The target is the ribosome-associated translation inhibitor RaiA from a candidate division WOR-3 bacterium.

Target sequence: MELTITGRHFEVTPHLREYVEKKIKKITRYDHQILEGEIILFQDRAFDVAEGKIHSGHFLVTAIGHGKDMYEAVNDLTDKIIVQLEKHREKAQARRRHAHPEKPGQ

Starting nanobody, numbered sequentially along the chain: QVQLVESGGGLAQAGGSLRLSCAASGRTLSTLIMAWFRQPPGKEREFVAAGLGYFTFTYYADSVKGRFTISRDNAKNTVYLQMNSLKPEDTAVYYCAADDAIVVFDDEYLDYWGQGTQVTVSS

Predicted starting complex, target first:
Amino acid sequence: MELTITGRHFEVTPHLREYVEKKIKKITRYDHQILEGEIILFQDRAFDVAEGKIHSGHFLVTAIGHGKDMYEAVNDLTDKIIVQLEKHREKAQARRRHAHPEKPGQ
Amino acid sequence: QVQLVESGGGLAQAGGSLRLSCAASGRTLSTLIMAWFRQPPGKEREFVAAGLGYFTFTYYADSVKGRFTISRDNAKNTVYLQMNSLKPEDTAVYYCAADDAIVVFDDEYLDYWGQGTQVTVSS
Repeated sequence: MELTITGRHFEVTPHLREYVEKKIKKITRYDHQILEGEIILFQDRAFDVAEGKIHSGHFLVTAIGHGKDMYEAVNDLTDKIIVQLEKHREKAQARRRHAHPEKPGQ
Repeated sequence: QVQLVESGGGLAQAGGSLRLSCAASGRTLSTLIMAWFRQPPGKEREFVAAGLGYFTFTYYADSVKGRFTISRDNAKNTVYLQMNSLKPEDTAVYYCAADDAIVVFDDEYLDYWGQGTQVTVSS
């Protein structure tokens, strides 16, 4: 997976970069086809913001995370991406059951 | 809680232009992904365009690239869809939608939807 992390008028320290990389790597547990990601970090008056774009081979997830600091914003971002990946997996499983029903207990 | 109200639909000639508006309330645009979908007559709803909070990332369906532009006005908390070079196949009810996260090109997982505005393009 290729990951780009950019700060907009915000310094991305080595510790924060490593944290973002670690959190985004955990997303691969939910989708093994993730090819690339782009994360934009910046501050808004009320909160820190993390915007994300995650490209899987079949679809694209985009999300916004917020927090009182950037670590919290990144946590919020990754949680929202995971929720969307789980919903997408459930949709794909439902289509398989409709077109090719699975046996009980499998 | 987010409320979305679309406006700006109507009748246009092929080759013409329209600008749709989506006024958001309850949350600022910077905290939302804003998207446009459309439902042509007798067809399923389809993705048109989306933009993240500060529109750092924007996305367009292939059928509208180069003709439609998503934009925003933070002072009015409003998102626009500028539709140029209109074609009869652009005829649809256009919906504004919002969420904290989306799968681009997918309409099943957005929490907030507007009422829709009709766009009709005559040949």

All structures and changes in binding described here are computed predictions, not measurements.

The first variant, I33V/Y54F/A101S/V103Y, scores below the starting design, which remains the reference. Val33 and Ser101 only graze target residues that their predecessors packed against, Phe54 lacks the hydroxyl that bonded to target Asp44, and Tyr103 gives up packing on target Phe59. Binder Asp100 also loses its backbone hydrogen bond to target Ile64. The loosening is too widespread to assign to one replacement.

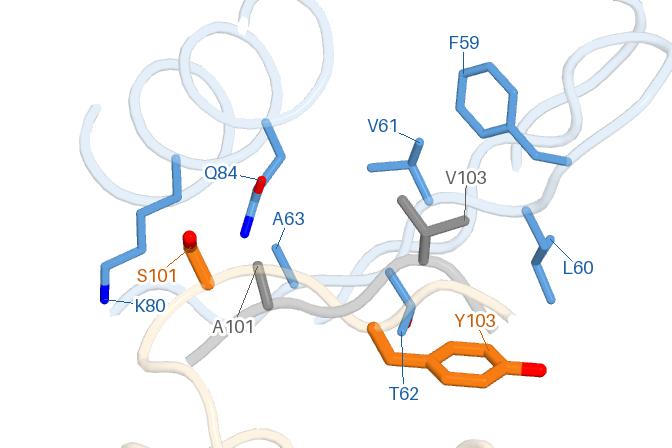
V103Y and A101S near target Phe59, Thr62, Lys80 and Gln84, with old side chains gray, new ones orange and target residues blue. Dashes in these pictures mark polar contacts in a single prediction; a bond that most other predictions lack is treated as absent in the text.

L32F/F57E/A101W/V104L is predicted to diminish binding sharply, and the variant cannot be placed reliably on the target. In the reference, CDR2 residue Phe57 lies across target Glu38, Ile40, Glu51, Gly52 and Lys53. Glutamate would bring a negative charge close to two others, a plausible problem, though the other replacements may contribute.

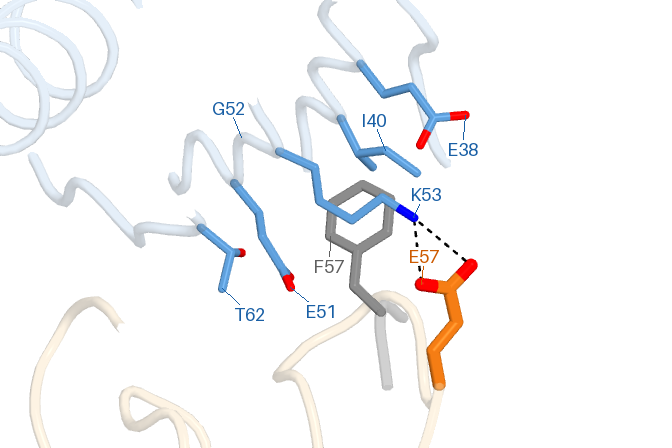
F57E with target Glu38, Ile40, Glu51 and Lys53.

For Y109F in CDR3, the predicted effect is positive, and this variant becomes the reference. Phe109 keeps the ring's packing on the target's helical Lys87 and Lys91 but loses the hydrogen bond to the Lys87 backbone. That bond appears dispensable, although the contacts do not explain the gain.

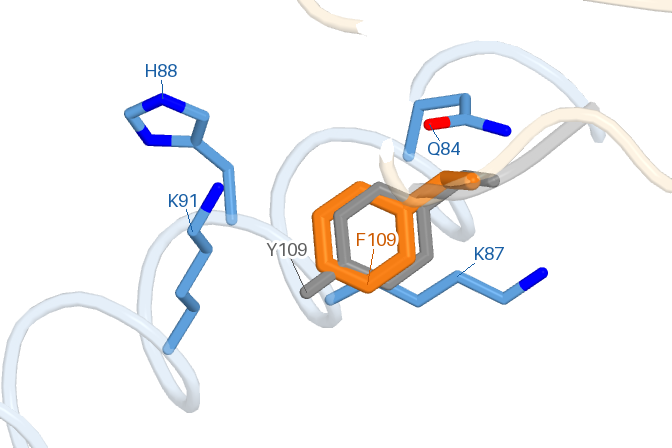
Y109F with target Gln84, Lys87, His88 and Lys91.

S30Y/Y59W/A101W/F109E scores far below the reference and yields no dependable model of the complex. Binder Ala101 sits between target Ala63 on a strand and Lys80 and Gln84 on the helix, where tryptophan may be too bulky. The variant also removes the ring at 109 and the tyrosine that bonded to target Thr62, so the cause stays open.

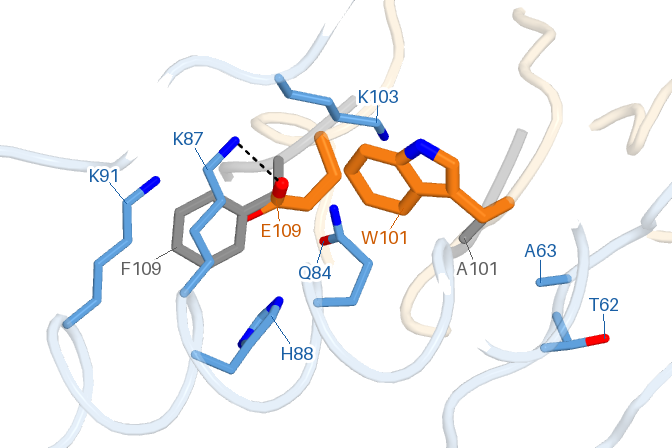
A101W and F109E with target Ala63, Gln84, Lys87 and Lys91.

The predicted effect of L32A/L52I/I102T/F109G is strongly negative. Ile52 still rests on target Thr62 but no longer on Glu51, and Thr102 keeps only its backbone bond to Thr62. Gly109 has no side chain to lay against the target's lysines, while position 32 had little contact to lose. The combined loss of packing may account for the drop.

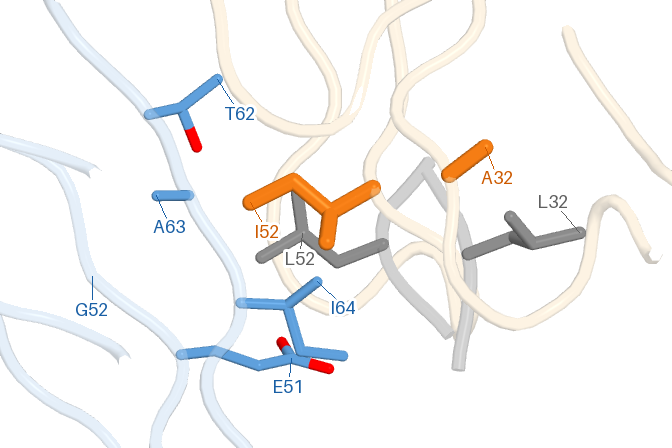
L52I and L32A with target Glu51, Thr62 and Ile64.

G53D/Y54F/D99S/A101Y is predicted to diminish binding greatly, leaving the binder's position uncertain. Asp53 would add a charge near target Glu51, Phe54 cannot make the side-chain bond to target Asp44, and Tyr101 puts a large ring where alanine fitted. Any of these could be responsible.

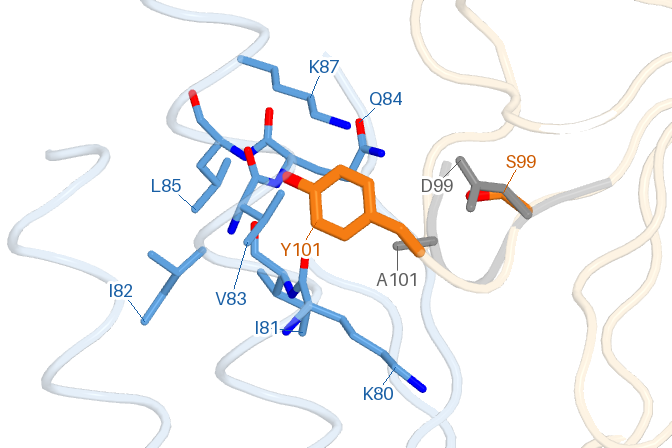
A101Y and D99S laid onto the earlier design's pose, with target Lys80, Gln84 and Lys87.

L29I/L52T/I102A/F105G is predicted to boost binding greatly and is carried forward as the reference. Thr52 retains leucine's packing on target Glu51 and Thr62 and adds a hydrogen bond to Glu51. Nearby, binder Tyr54 gains packing on target Val49, Glu51 and Ile64, although binder Thr56 loses its bond to target Arg8. Ala102 preserves the backbone bond to Thr62, and positions 29 and 105 make no lasting contact before or after. A closer fit of CDR2 is a reasonable explanation, but no replacement is tested alone.

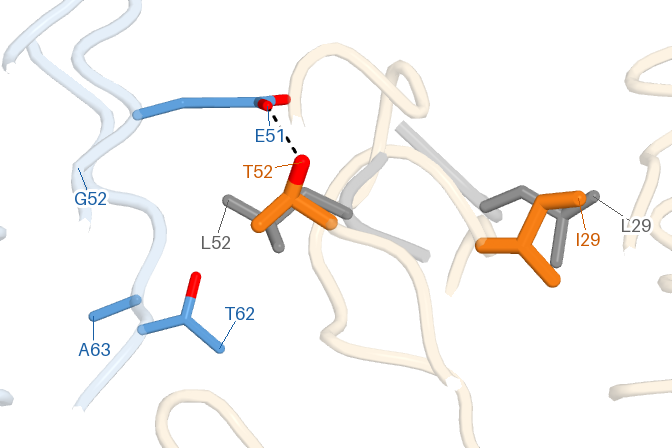
L52T and L29I with target Glu51, Gly52, Thr62 and Ala63.

S30D/T31L/L32R/Y59F scores below this reference. Asp30 brings a like charge close to target Asp44, and Phe59 keeps its packing on target Lys53, Leu60 and Thr62 but loses the hydrogen bond to Thr62. These costs may outweigh the new contact between Leu31 and target Phe47. Arg32, like the leucine before it, hardly reaches the target.

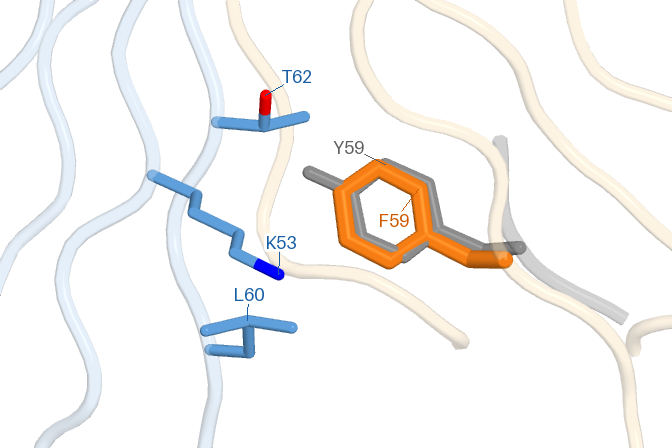
Y59F with target Lys53, Leu60 and Thr62.

With F57Q/Y59Q/V103G/E108Y, the predicted effect is strongly negative, and no trustworthy binding arrangement emerges. Two rings that cover the target's strands become flexible polar side chains, and Gly103 removes the valine that met target Phe59 and His88. Losing so much nonpolar surface probably matters, whatever Tyr108 does near target Lys91.

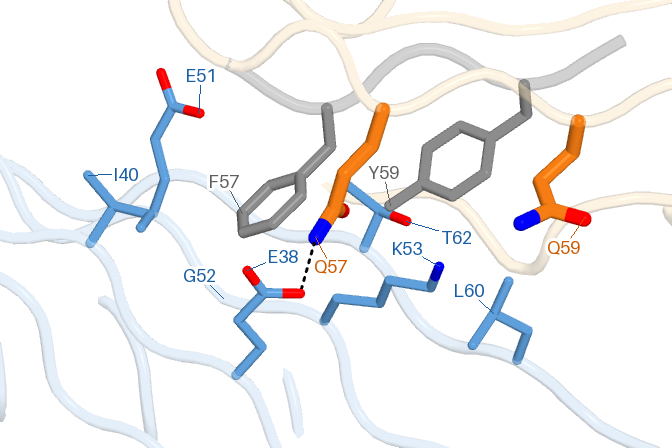
F57Q and Y59Q with target Ile40, Lys53, Leu60 and Thr62.

Y54G is predicted to diminish binding. Gly54 keeps the backbone hydrogen bond to target Glu51 but loses tyrosine's bond to Asp44 and its packing on Phe42, Asp44, Val49, Glu51 and Ile64. Binder Ser30 and Thr56 pick up bonds to target Asp44 and Arg8, which apparently cannot make up for the missing side chain.

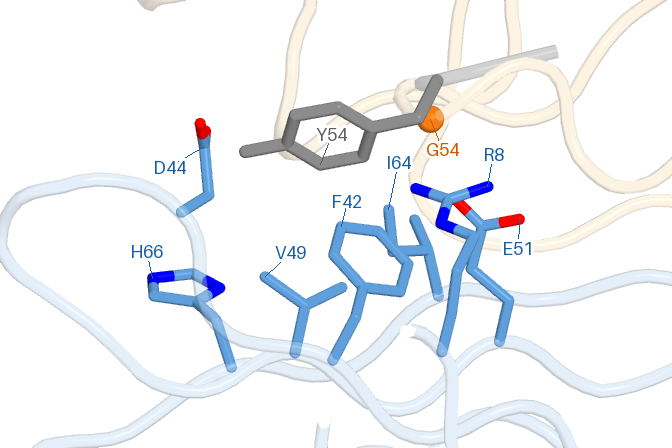
Y54G with target Phe42, Asp44, Val49, Glu51 and Ile64.

The reversion F109Y scores about level with the reference, so Phe109 stays. Tyr109 packs on target Lys87 and Lys91, without phenylalanine's contact with His88 or its backbone bond to Gln84. Either ring serves in this background, suggesting that phenylalanine's earlier advantage depends on context.

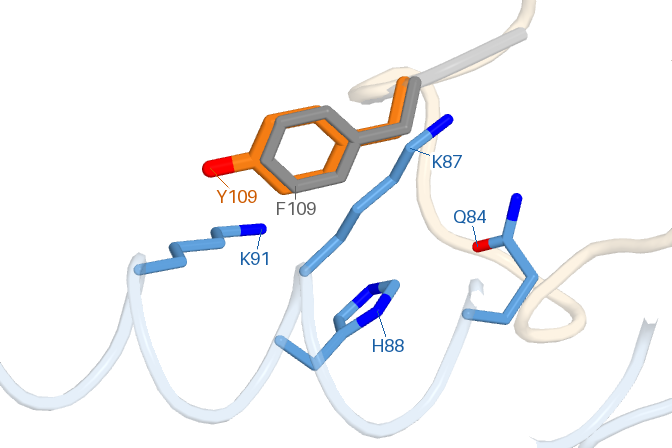
F109Y with target Gln84, Lys87, His88 and Lys91.

A101P scores far below the reference, with no reliable placement on the target. Ala101 packs on target Ala63 and Lys80 and bonds through its backbone to Gln84, while its neighbors Asp100 and Ala102 pair with the target strand. Proline lacks an amide hydrogen and restricts the backbone, so it probably disrupts this stretch of CDR3.

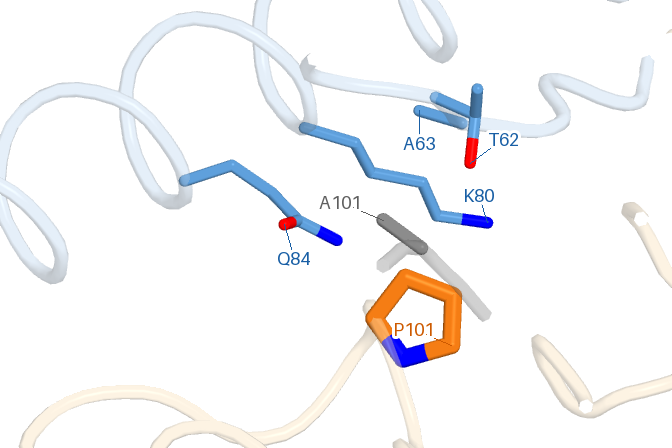
A101P with target Thr62, Ala63, Lys80 and Gln84.

For F57H, the predicted effect is strongly negative. His57 gains a hydrogen bond to target Glu38 and still packs on Ile40 and Lys53, but leaves Glu51 and Gly52. Binder Tyr54 also loses its hold on target Val49 and Glu51. The larger, nonpolar ring seems to support the surrounding loop in a way that one new bond cannot replace.

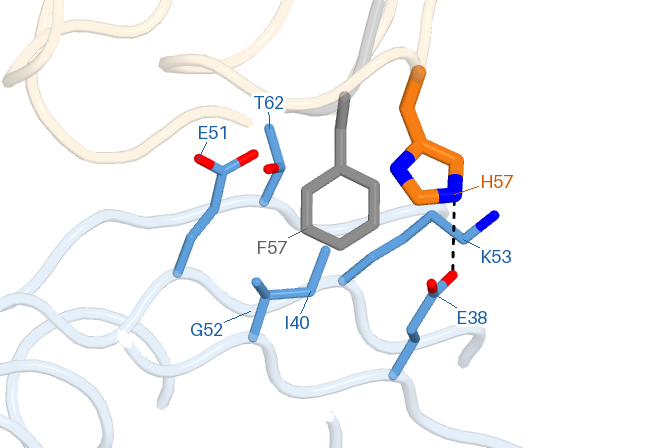
F57H with target Glu38, Ile40, Glu51 and Lys53.

T52F is predicted to diminish binding substantially. Phe52 packs on target Thr62 but loses both threonine's hydrogen bond and its packing at Glu51. Binder Tyr59 comes away from target Thr62, and Tyr54 stops packing on Glu51, suggesting that the bulky ring displaces its neighbors.

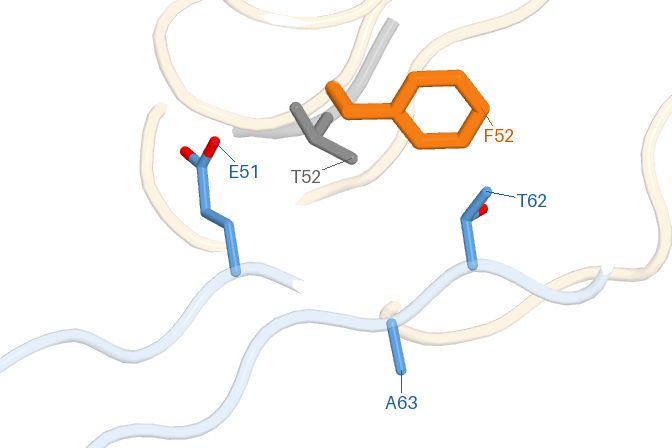
T52F with target Glu51, Thr62 and Ala63.

Y54K/T56N/A101L/V103T scores far below the reference. New polar contacts do form: Lys54 makes a salt bridge with target Asp44, and Thr103 bonds to target Gln84 and His88. However, Lys54 loses the ring's packing on target Val49, Glu51 and Ile64, Asn56 loses a backbone bond to Glu51, and Leu101 loses one to Gln84. The salt bridge from binder Asp106 to target Lys91 also breaks. Together these losses appear to outweigh the gains.

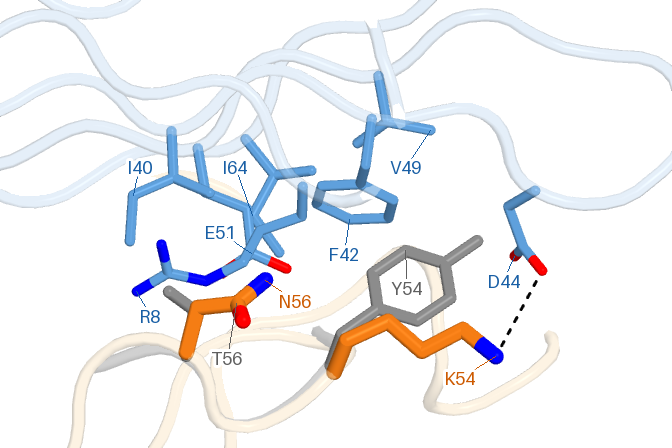
Y54K and T56N with target Ile40, Phe42, Asp44, Val49 and Glu51.

F57N has a strongly negative predicted effect. Asn57 makes no sustained contact with the patch that phenylalanine covered, and binder Thr56 loses its packing on target Ile40 and a bond to Glu51. Binder Phe55 now packs on those two residues without rescuing the variant. As with histidine, a smaller polar side chain seems unable to anchor CDR2.

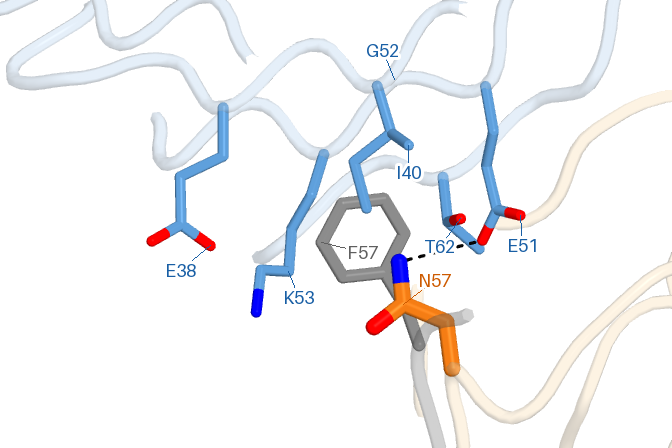
F57N with target Glu38, Ile40, Glu51 and Lys53.

The best design overall carries L29I/L52T/I102A/F105G/Y109F. It scores far above the starting nanobody, and its interface is predicted with confidence.

Final sequence: QVQLVESGGGLAQAGGSLRLSCAASGRTISTLIMAWFRQPPGKEREFVAAGTGYFTFTYYADSVKGRFTISRDNAKNTVYLQMNSLKPEDTAVYYCAADDAAVVGDDEFLDYWGQGTQVTVSS

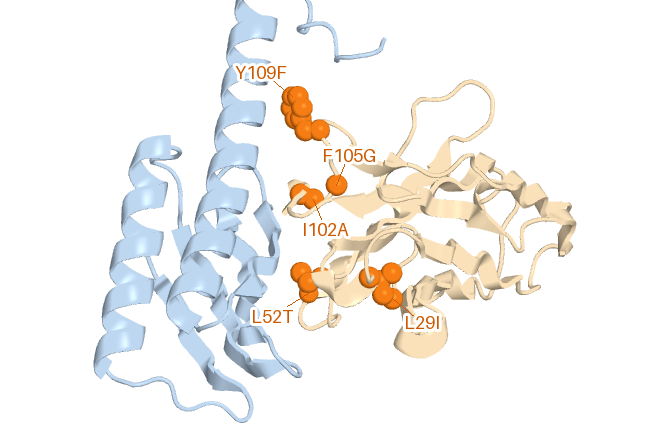
The final complex, with the target pale blue, the binder pale orange and side chains that differ from the start as orange spheres.

The predictions favor a binder whose CDR2 covers the target's strands with aromatic rings. Phe57 over target Ile40 and its neighbors has the clearest support, followed by Tyr54, which packs around target Phe42 and Val49 and bonds to Asp44. Position 52 favors small, polar threonine beside target Glu51. Tyr59, bonded to target Thr62, also looks worth keeping, though it is never changed alone.

In CDR3, the favored arrangement pairs the backbone of binder residues 100, 102 and 104 with target Ile64, Thr62 and Leu60, with alanine at 101 and valine at 103. Along the target helix, binder Asp100 and Asp106 form salt bridges with Lys80 and Lys91, and either phenylalanine or tyrosine at 109 lies against Lys87 and Lys91.

The predictions argue against polar replacements at 57, removing the ring at 54, a bulky ring at 52 and proline at 101. On weaker evidence from combined replacements, they also disfavor large residues at 101 and acidic side chains near target Asp44 or Glu51.